# Fitting a minibinder to the strands and loops of Prp

A lysine poses two chemical problems at once: its tip is charged, while its stem is greasy. This site on Prp, a ribosomal processing cysteine protease from Lachnospiraceae, mixes lysines with hydrophobic strand residues and loop backbone, all of which a 64-residue minibinder has to accommodate. Every structure and binding change here is computed, not measured.

Target: MMTKIKITNVPGYCHIRIEGHAGYGFANLLPEGNDIVCAAISVLGQTAAQCIMDMSEAGKVGIKEMTIKDALIDIKAIPKQIHKSELDIMVKTIKTGYELLAKAHPAYISLGWET

Starting binder: SREVVREFLRTPLPEGYGPEFARALEEEFDEELRENDDDEAIARFLRWYLPDEFADEAIRRVRQ

This is the structural model for those sequences.
Amino acid sequence: MMTKIKITNVPGYCHIRIEGHAGYGFANLLPEGNDIVCAAISVLGQTAAQCIMDMSEAGKVGIKEMTIKDALIDIKAIPKQIHKSELDIMVKTIKTGYELLAKAHPAYISLGWET
Amino acid sequence: SREVVREFLRTPLPEGYGPEFARALEEEFDEELRENDDDEAIARFLRWYLPDEFADEAIRRVRQ
């Protein structure tokens, strides 16, 4: 079972989608690595969502989609020009986290980046 | 004024400002300017979300 992580971060538009949460589906047969993977996916996704909600509360982005539920995080936002670099740094950090995770556990994570 | 902005957003946009951006900006425009959509409010909104040169062009069209 794979979690699919797709991130589009272009100058005017950010779309982060994390779906197919792997948290419990194979717990009775999963190796030790699967528990670590499920926890890491969740923390990175919820961190991205919380950062964007915090930016929105501060007036830095316009949120067009914010879905957070079991097996799905789906975020769409547009940044104000003066705050774009703050969003870009956050997204790059999240991408790096998922890349490290996918390198360590390639059977569980599928990545898709657009620029 | 609203129609001018909508027409401008249908013109070719710089790379990274595609259809998803245009749709999102129109939604934000309708929400943010629901109560006050005079030319100064529109100009302020456009400068928030558009690169300076692109915002300047859009604002010029609004003020014609």

Each design modifies the baseline, the best binder so far.

## A24S+E27D+L50Q

The binder's Ala24 and Glu27 rest against target Lys64, Ala24 also meets target Ile78, and Leu50 grazes target Gln81. Do these substitutions compromise recognition?

Yes, predicted recognition suffers badly, and no reliable pose emerges. Added polarity beside Ile78 may be costly, though any of the three could be responsible.

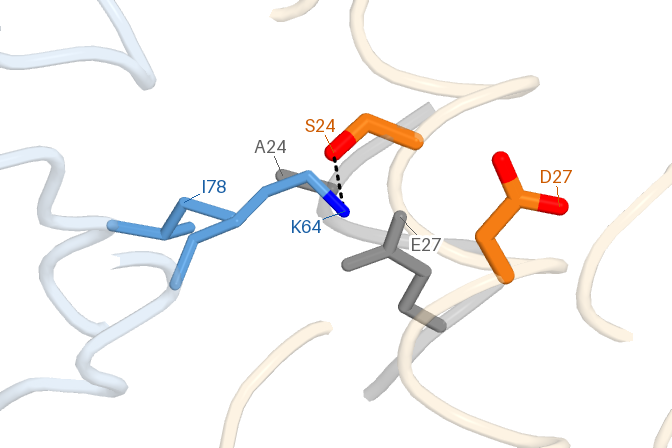
A24S and E27D near target Lys64 and Ile78, with old side chains gray, new ones orange and target residues blue. Throughout, dashed lines are the polar contacts of just the one model drawn; the text follows the consensus of the predictions, so the two can differ.

## E27S+R47P+Y49L

Binder Tyr49 lies against target Ile78, Pro79 and Lys80, Glu27 touches target Lys64, and Arg47 brushes target Gln81. Is the target held more firmly after these changes?

No, far less firmly in the prediction, with no dependable placement. Leucine lacks the broad ring, and proline may disrupt the third helix.

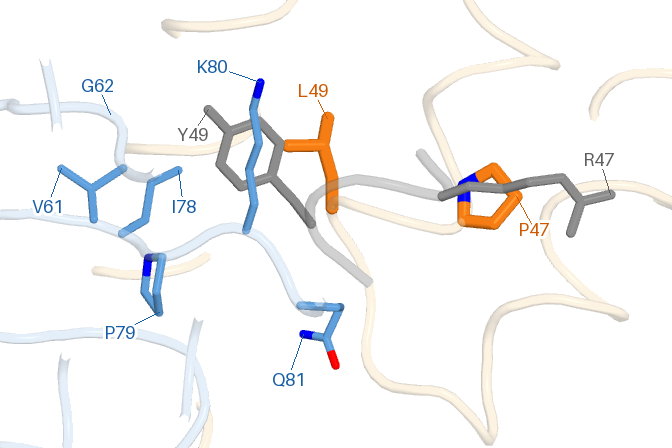
Y49L and R47P overlaid on the earlier pose, near target Ile78 through Gln81.

## E28Q+D38S+W48D

Binder Glu28 forms a salt bridge with target Lys64, Trp48 leans on target Lys80, and Asp38 has no steady partner. Does this combination weaken binding?

No, it strengthens predicted binding and becomes the baseline. Gln28 hydrogen-bonds to Lys64 and packs against target Ile78. Asp48 adds a salt bridge to Lys80 while keeping the backbone hydrogen bond to target Gln81. Either gain could explain the improvement.

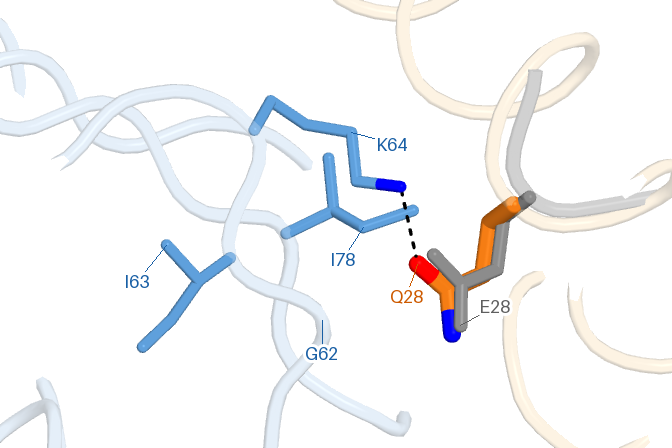
E28Q beside target Lys64 and Ile78.

## G16L+Q28E+P51A

Binder Gly16 skims target Val10 through Gly12, Gln28 engages target Lys64 and Ile78, and Pro51 grazes target Gln81. Does binding drop when all three change?

Yes, predicted binding plunges, leaving no credible pose. The starting binder docks with Glu28, so suspicion falls more on losing glycine and proline, which help shape loops.

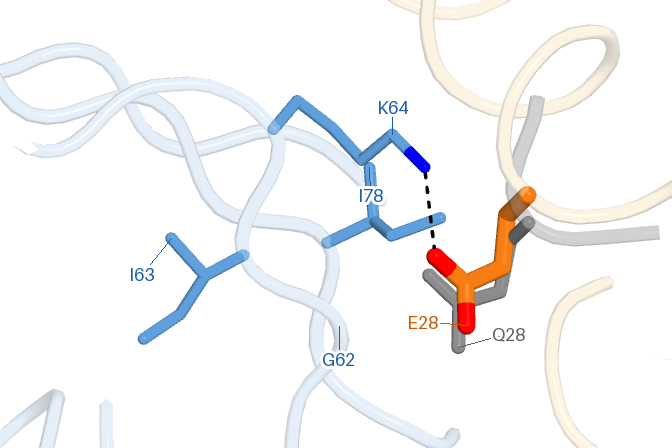
Q28E beside target Lys64 and Ile78.

## G16L+D48L+P51S

The same lightly touching loop residues change, along with binder Asp48, the partner of target Lys80. Is binding better or worse?

Much worse, the model predicts, and the pose is uncertain. Leucine cannot form the salt bridge, but neither can the original tryptophan, so the loop substitutions may matter too.

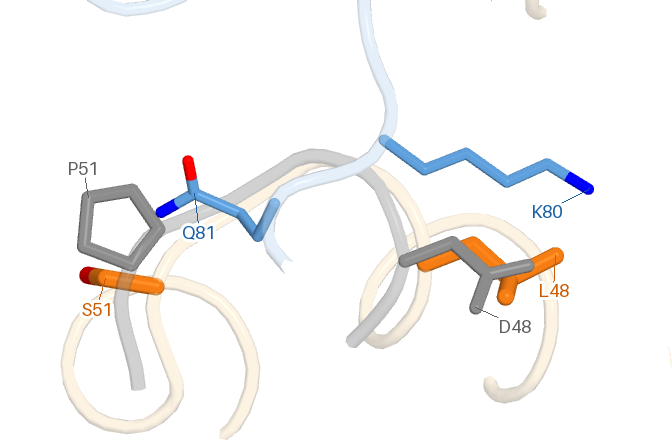
D48L and P51S near target Lys80 and Gln81.

## L33V+D48F+L50F+P51G

Binder Asp48 pairs with target Lys80, Leu50 and Pro51 brush target Gln81, and Leu33 makes no lasting contact. Is recognition compromised?

Yes, severely in the model, which cannot place the binder convincingly. Removing the charge while loosening the neighboring loop is a plausible cause.

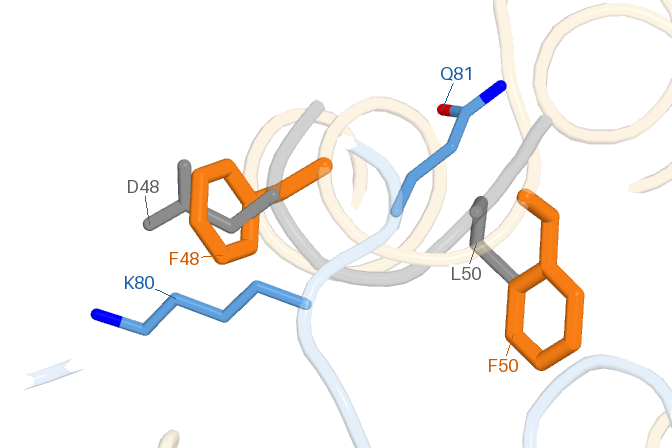
D48F and L50F near target Lys80 and Gln81.

## G16F+F21Y+L50S

Binder Phe21 sits on target Gly12, with Gly16 skimming the same loop and Leu50 grazing target Gln81. Does this design grip more firmly?

No, its predicted grip is far weaker. Tyr21 additionally reaches target Tyr13, but Phe16 finds no steady partner, and binder Tyr17 and Tyr49 lose their hydrogen bonds to Gln81. The loops may have shifted.

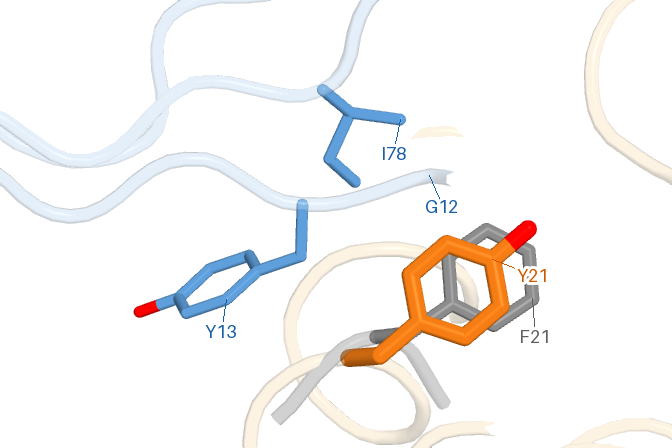
F21Y near target Gly12, Tyr13 and Ile78.

## L25V+D39R+Y49W+V62I

Binder Tyr49 covers target Ile78 through Lys80, Leu25 just reaches Ile78, and Asp39 and Val62 lack steady contacts. Do these substitutions weaken binding?

No, modelled binding strengthens, and all four carry forward. Trp49 extends to target Val61 and Gly62, although binder Tyr17 lets go of target Gly12 and Gln81. The larger ring might help, but nothing isolates its effect.

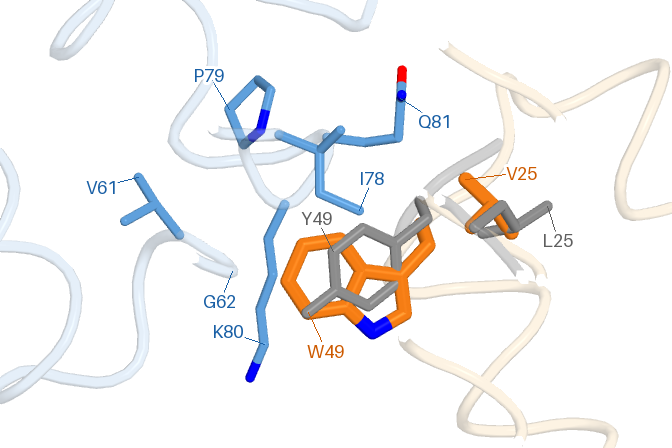
Y49W and L25V near target Val61, Gly62 and Ile78 through Gln81.

## E26L+W49Y+E53D

Binder Trp49 spans target Val61, Gly62 and Ile78 through Lys80, while Glu26 and Glu53 have no regular partners. Does binding drop here?

No, predicted binding climbs, giving a new baseline. Tyr49 gives up the extra reach, but binder Tyr17 regains target Gly12 and Gln81. Tyrosine may let both loops seat together, or Leu26 and Asp53 may help indirectly.

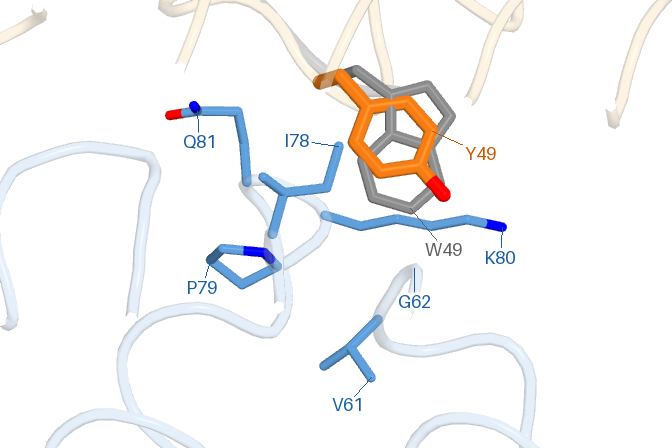
W49Y near target Val61, Gly62 and Ile78 through Gln81.

## A24V+E27L+D48E

Binder Ala24 nestles against target Lys64 and Ile78, Glu27 grazes Lys64, and Asp48 pairs with target Lys80. Do larger or greasier replacements bind better or worse?

Worse, by prediction. Val24 adds target Tyr13, Leu27 packs against Lys64, and Glu48 keeps the salt bridge. However, binder Arg23 approaches the like-charged target Lys76, and binder Pro51 leaves target Gln81. Extra bulk may nudge the binder out of position.

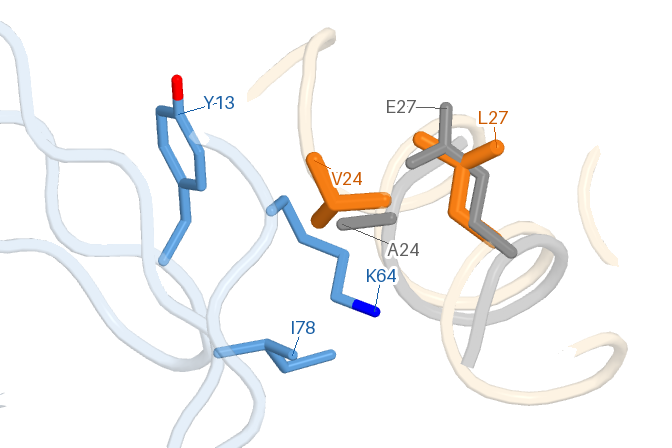
A24V and E27L near target Tyr13, Lys64 and Ile78.

## Y17F+E27Q+Q28N+E31I

Binder Tyr17 touches target Pro11 and Gly12 and hydrogen-bonds to target Gln81. Glu27 brushes target Lys64, which Gln28 and Glu31 hold through polar contacts. Does recognition suffer?

Yes, predicted recognition deteriorates sharply. The binder docks differently, with Phe17 on target Gly97, Leu100 and Leu101, and Asn28 at target Lys92 and Thr96. Altering several polar anchors together probably removes its preference for the original site.

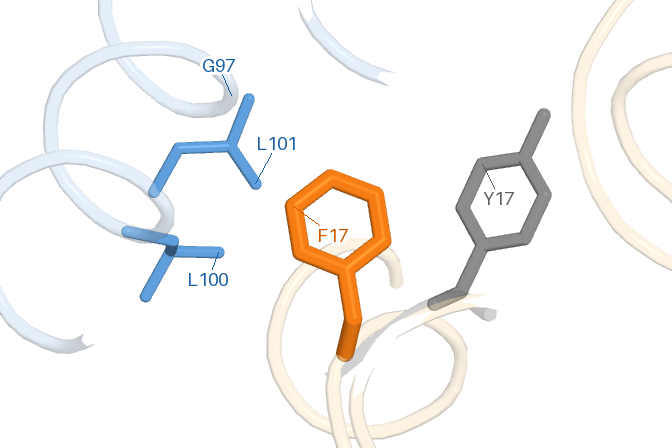
Y17F in an overlay of the old and new binders, near target Gly97, Leu100 and Leu101.

## G16P+E20R+V25L

Binder Glu20 rests on target Tyr13, Gly16 skims target Val10 and Pro11, and Val25 grazes target Ile78. Is the hold any firmer?

No, the computed hold is much looser. Pro16 meets Pro11 and Arg20 forms a salt bridge with target Glu114, but binder Tyr17 loses target Gly12 and Gln81, and Ala24 loses Ile78. The new contacts seem to come at the expense of the existing fit.

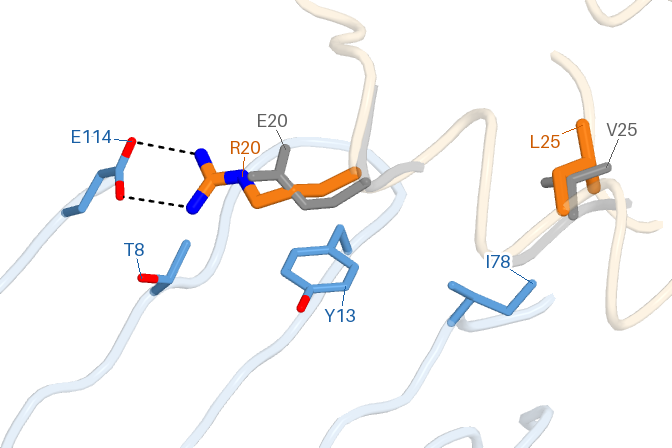
E20R and V25L near target Tyr13, Ile78 and Glu114.

## E27M+E32Q+D48E

Binder Glu27 and Glu32 lightly touch target Lys64 and Lys80, respectively, and Asp48 pairs with Lys80. Does this trio weaken binding?

Yes, greatly, according to the model. Glu48 keeps its salt bridge and Met27 packs against Lys64, but binder Gln28 turns toward target Gly62 and Ile63. Both Gln28 and Glu31 lose their polar bonds to Lys64, a likely source of the penalty.

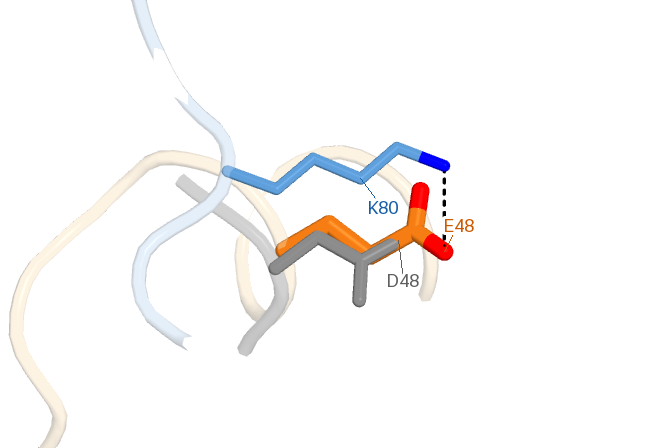
D48E beside target Lys80.

## E20D+E27D+Y49D

Binder Glu20 meets target Tyr13, Glu27 brushes target Lys64, and Tyr49 covers target Ile78 through Lys80. Does binding fall with three aspartates?

Yes, it falls steeply in the prediction, and no trustworthy pose remains. Aspartate is short and charged, presumably a poor cover for Ile78 and Pro79.

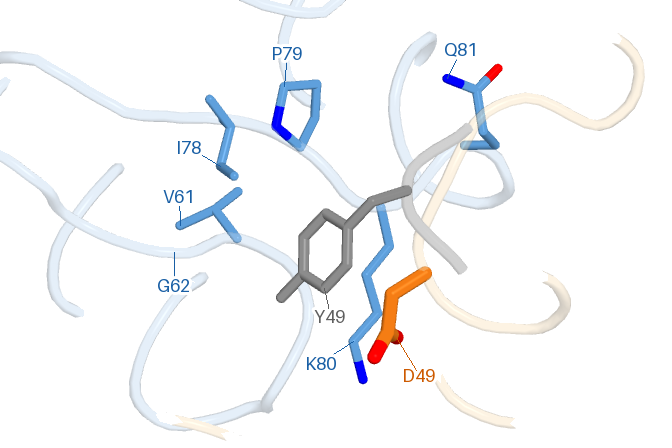
Y49D overlaid on the earlier pose, near target Ile78 through Gln81.

## G16D+D48N+Y49S

Binder Gly16 borders target Pro11, while Asp48 and Tyr49 share target Lys80 and bond to target Gln81 through backbone. Is this design better or worse?

Its predicted binding is far worse, with no settled pose. Losing the charge and the ring together probably undermines this patch.

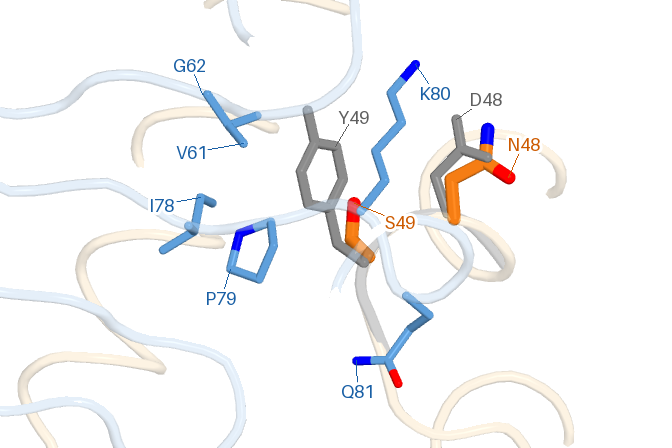
Y49S and D48N overlaid on the earlier pose, near target Ile78 through Gln81.

## G16E+E20D+E32R

Binder Gly16 skims target Val10 and Pro11, Glu20 meets target Tyr13, and Glu32 grazes target Lys80. Is recognition compromised?

Yes, predicted recognition collapses, and the placement is unreliable. Arg32 could repel Lys80, and the loop may again miss its glycine.

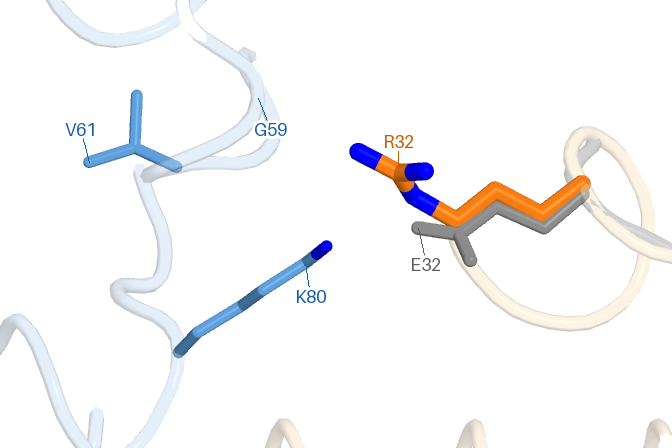
E32R overlaid on the earlier pose, near target Val61 and Lys80.

## P12R+V25A+Y49W+A58L

Binder Tyr49 covers target Ile78 through Lys80, Val25 just reaches Ile78, and Pro12 and Ala58 make no steady contact. Is the target bound more firmly?

No, less firmly in the model. Trp49 adds target Val61, while Ala25 still grazes Ile78. The contacts do not explain the decline.

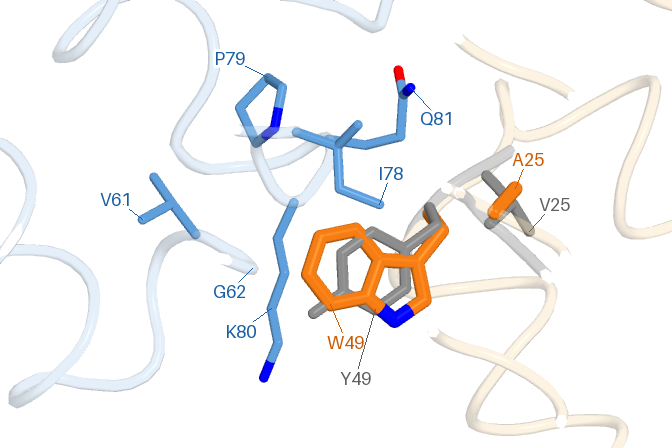
Y49W and V25A near target Val61 and Ile78 through Gln81.

## What this target wants

The best design is the baseline reached with E26L+W49Y+E53D. It differs from the start by L25V+E26L+E28Q+D38S+D39R+W48D+E53D+V62I and has a confident modelled interface and far better predicted binding.

Final binder: SREVVREFLRTPLPEGYGPEFARAVLEQFDEELRENDSREAIARFLRDYLPDDFADEAIRRIRQ

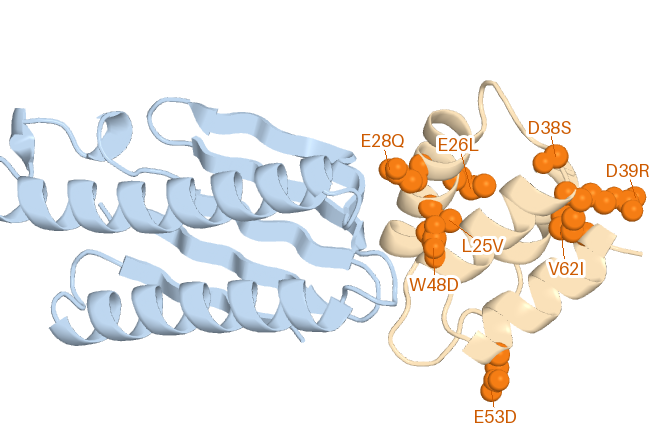
The final complex, with the target pale blue, the binder pale orange and side chains that differ from the start as orange spheres.

Because substitutions always arrive in groups, individual preferences remain inferences. The predictions favor polar partners for the target's lysines: binder Gln28 and Glu31 for Lys64, and Asp48 for Lys80. They favor an aromatic ring at binder position 49 over target Ile78 and Pro79, with tyrosine in the best design, and a small Ala24 against Ile78.

At the target's Pro11 to Tyr13 stretch, they favor keeping binder Tyr17, Glu20 and Phe21. Binder Tyr17, Asp48 and Tyr49 also hydrogen-bond to target Gln81, with Pro51 packed alongside.

The changes to avoid, by these predictions, are replacing binder Gly16 or Pro51, stripping the ring from position 49, and adding contacts at the cost of the polar bonds to target Lys64.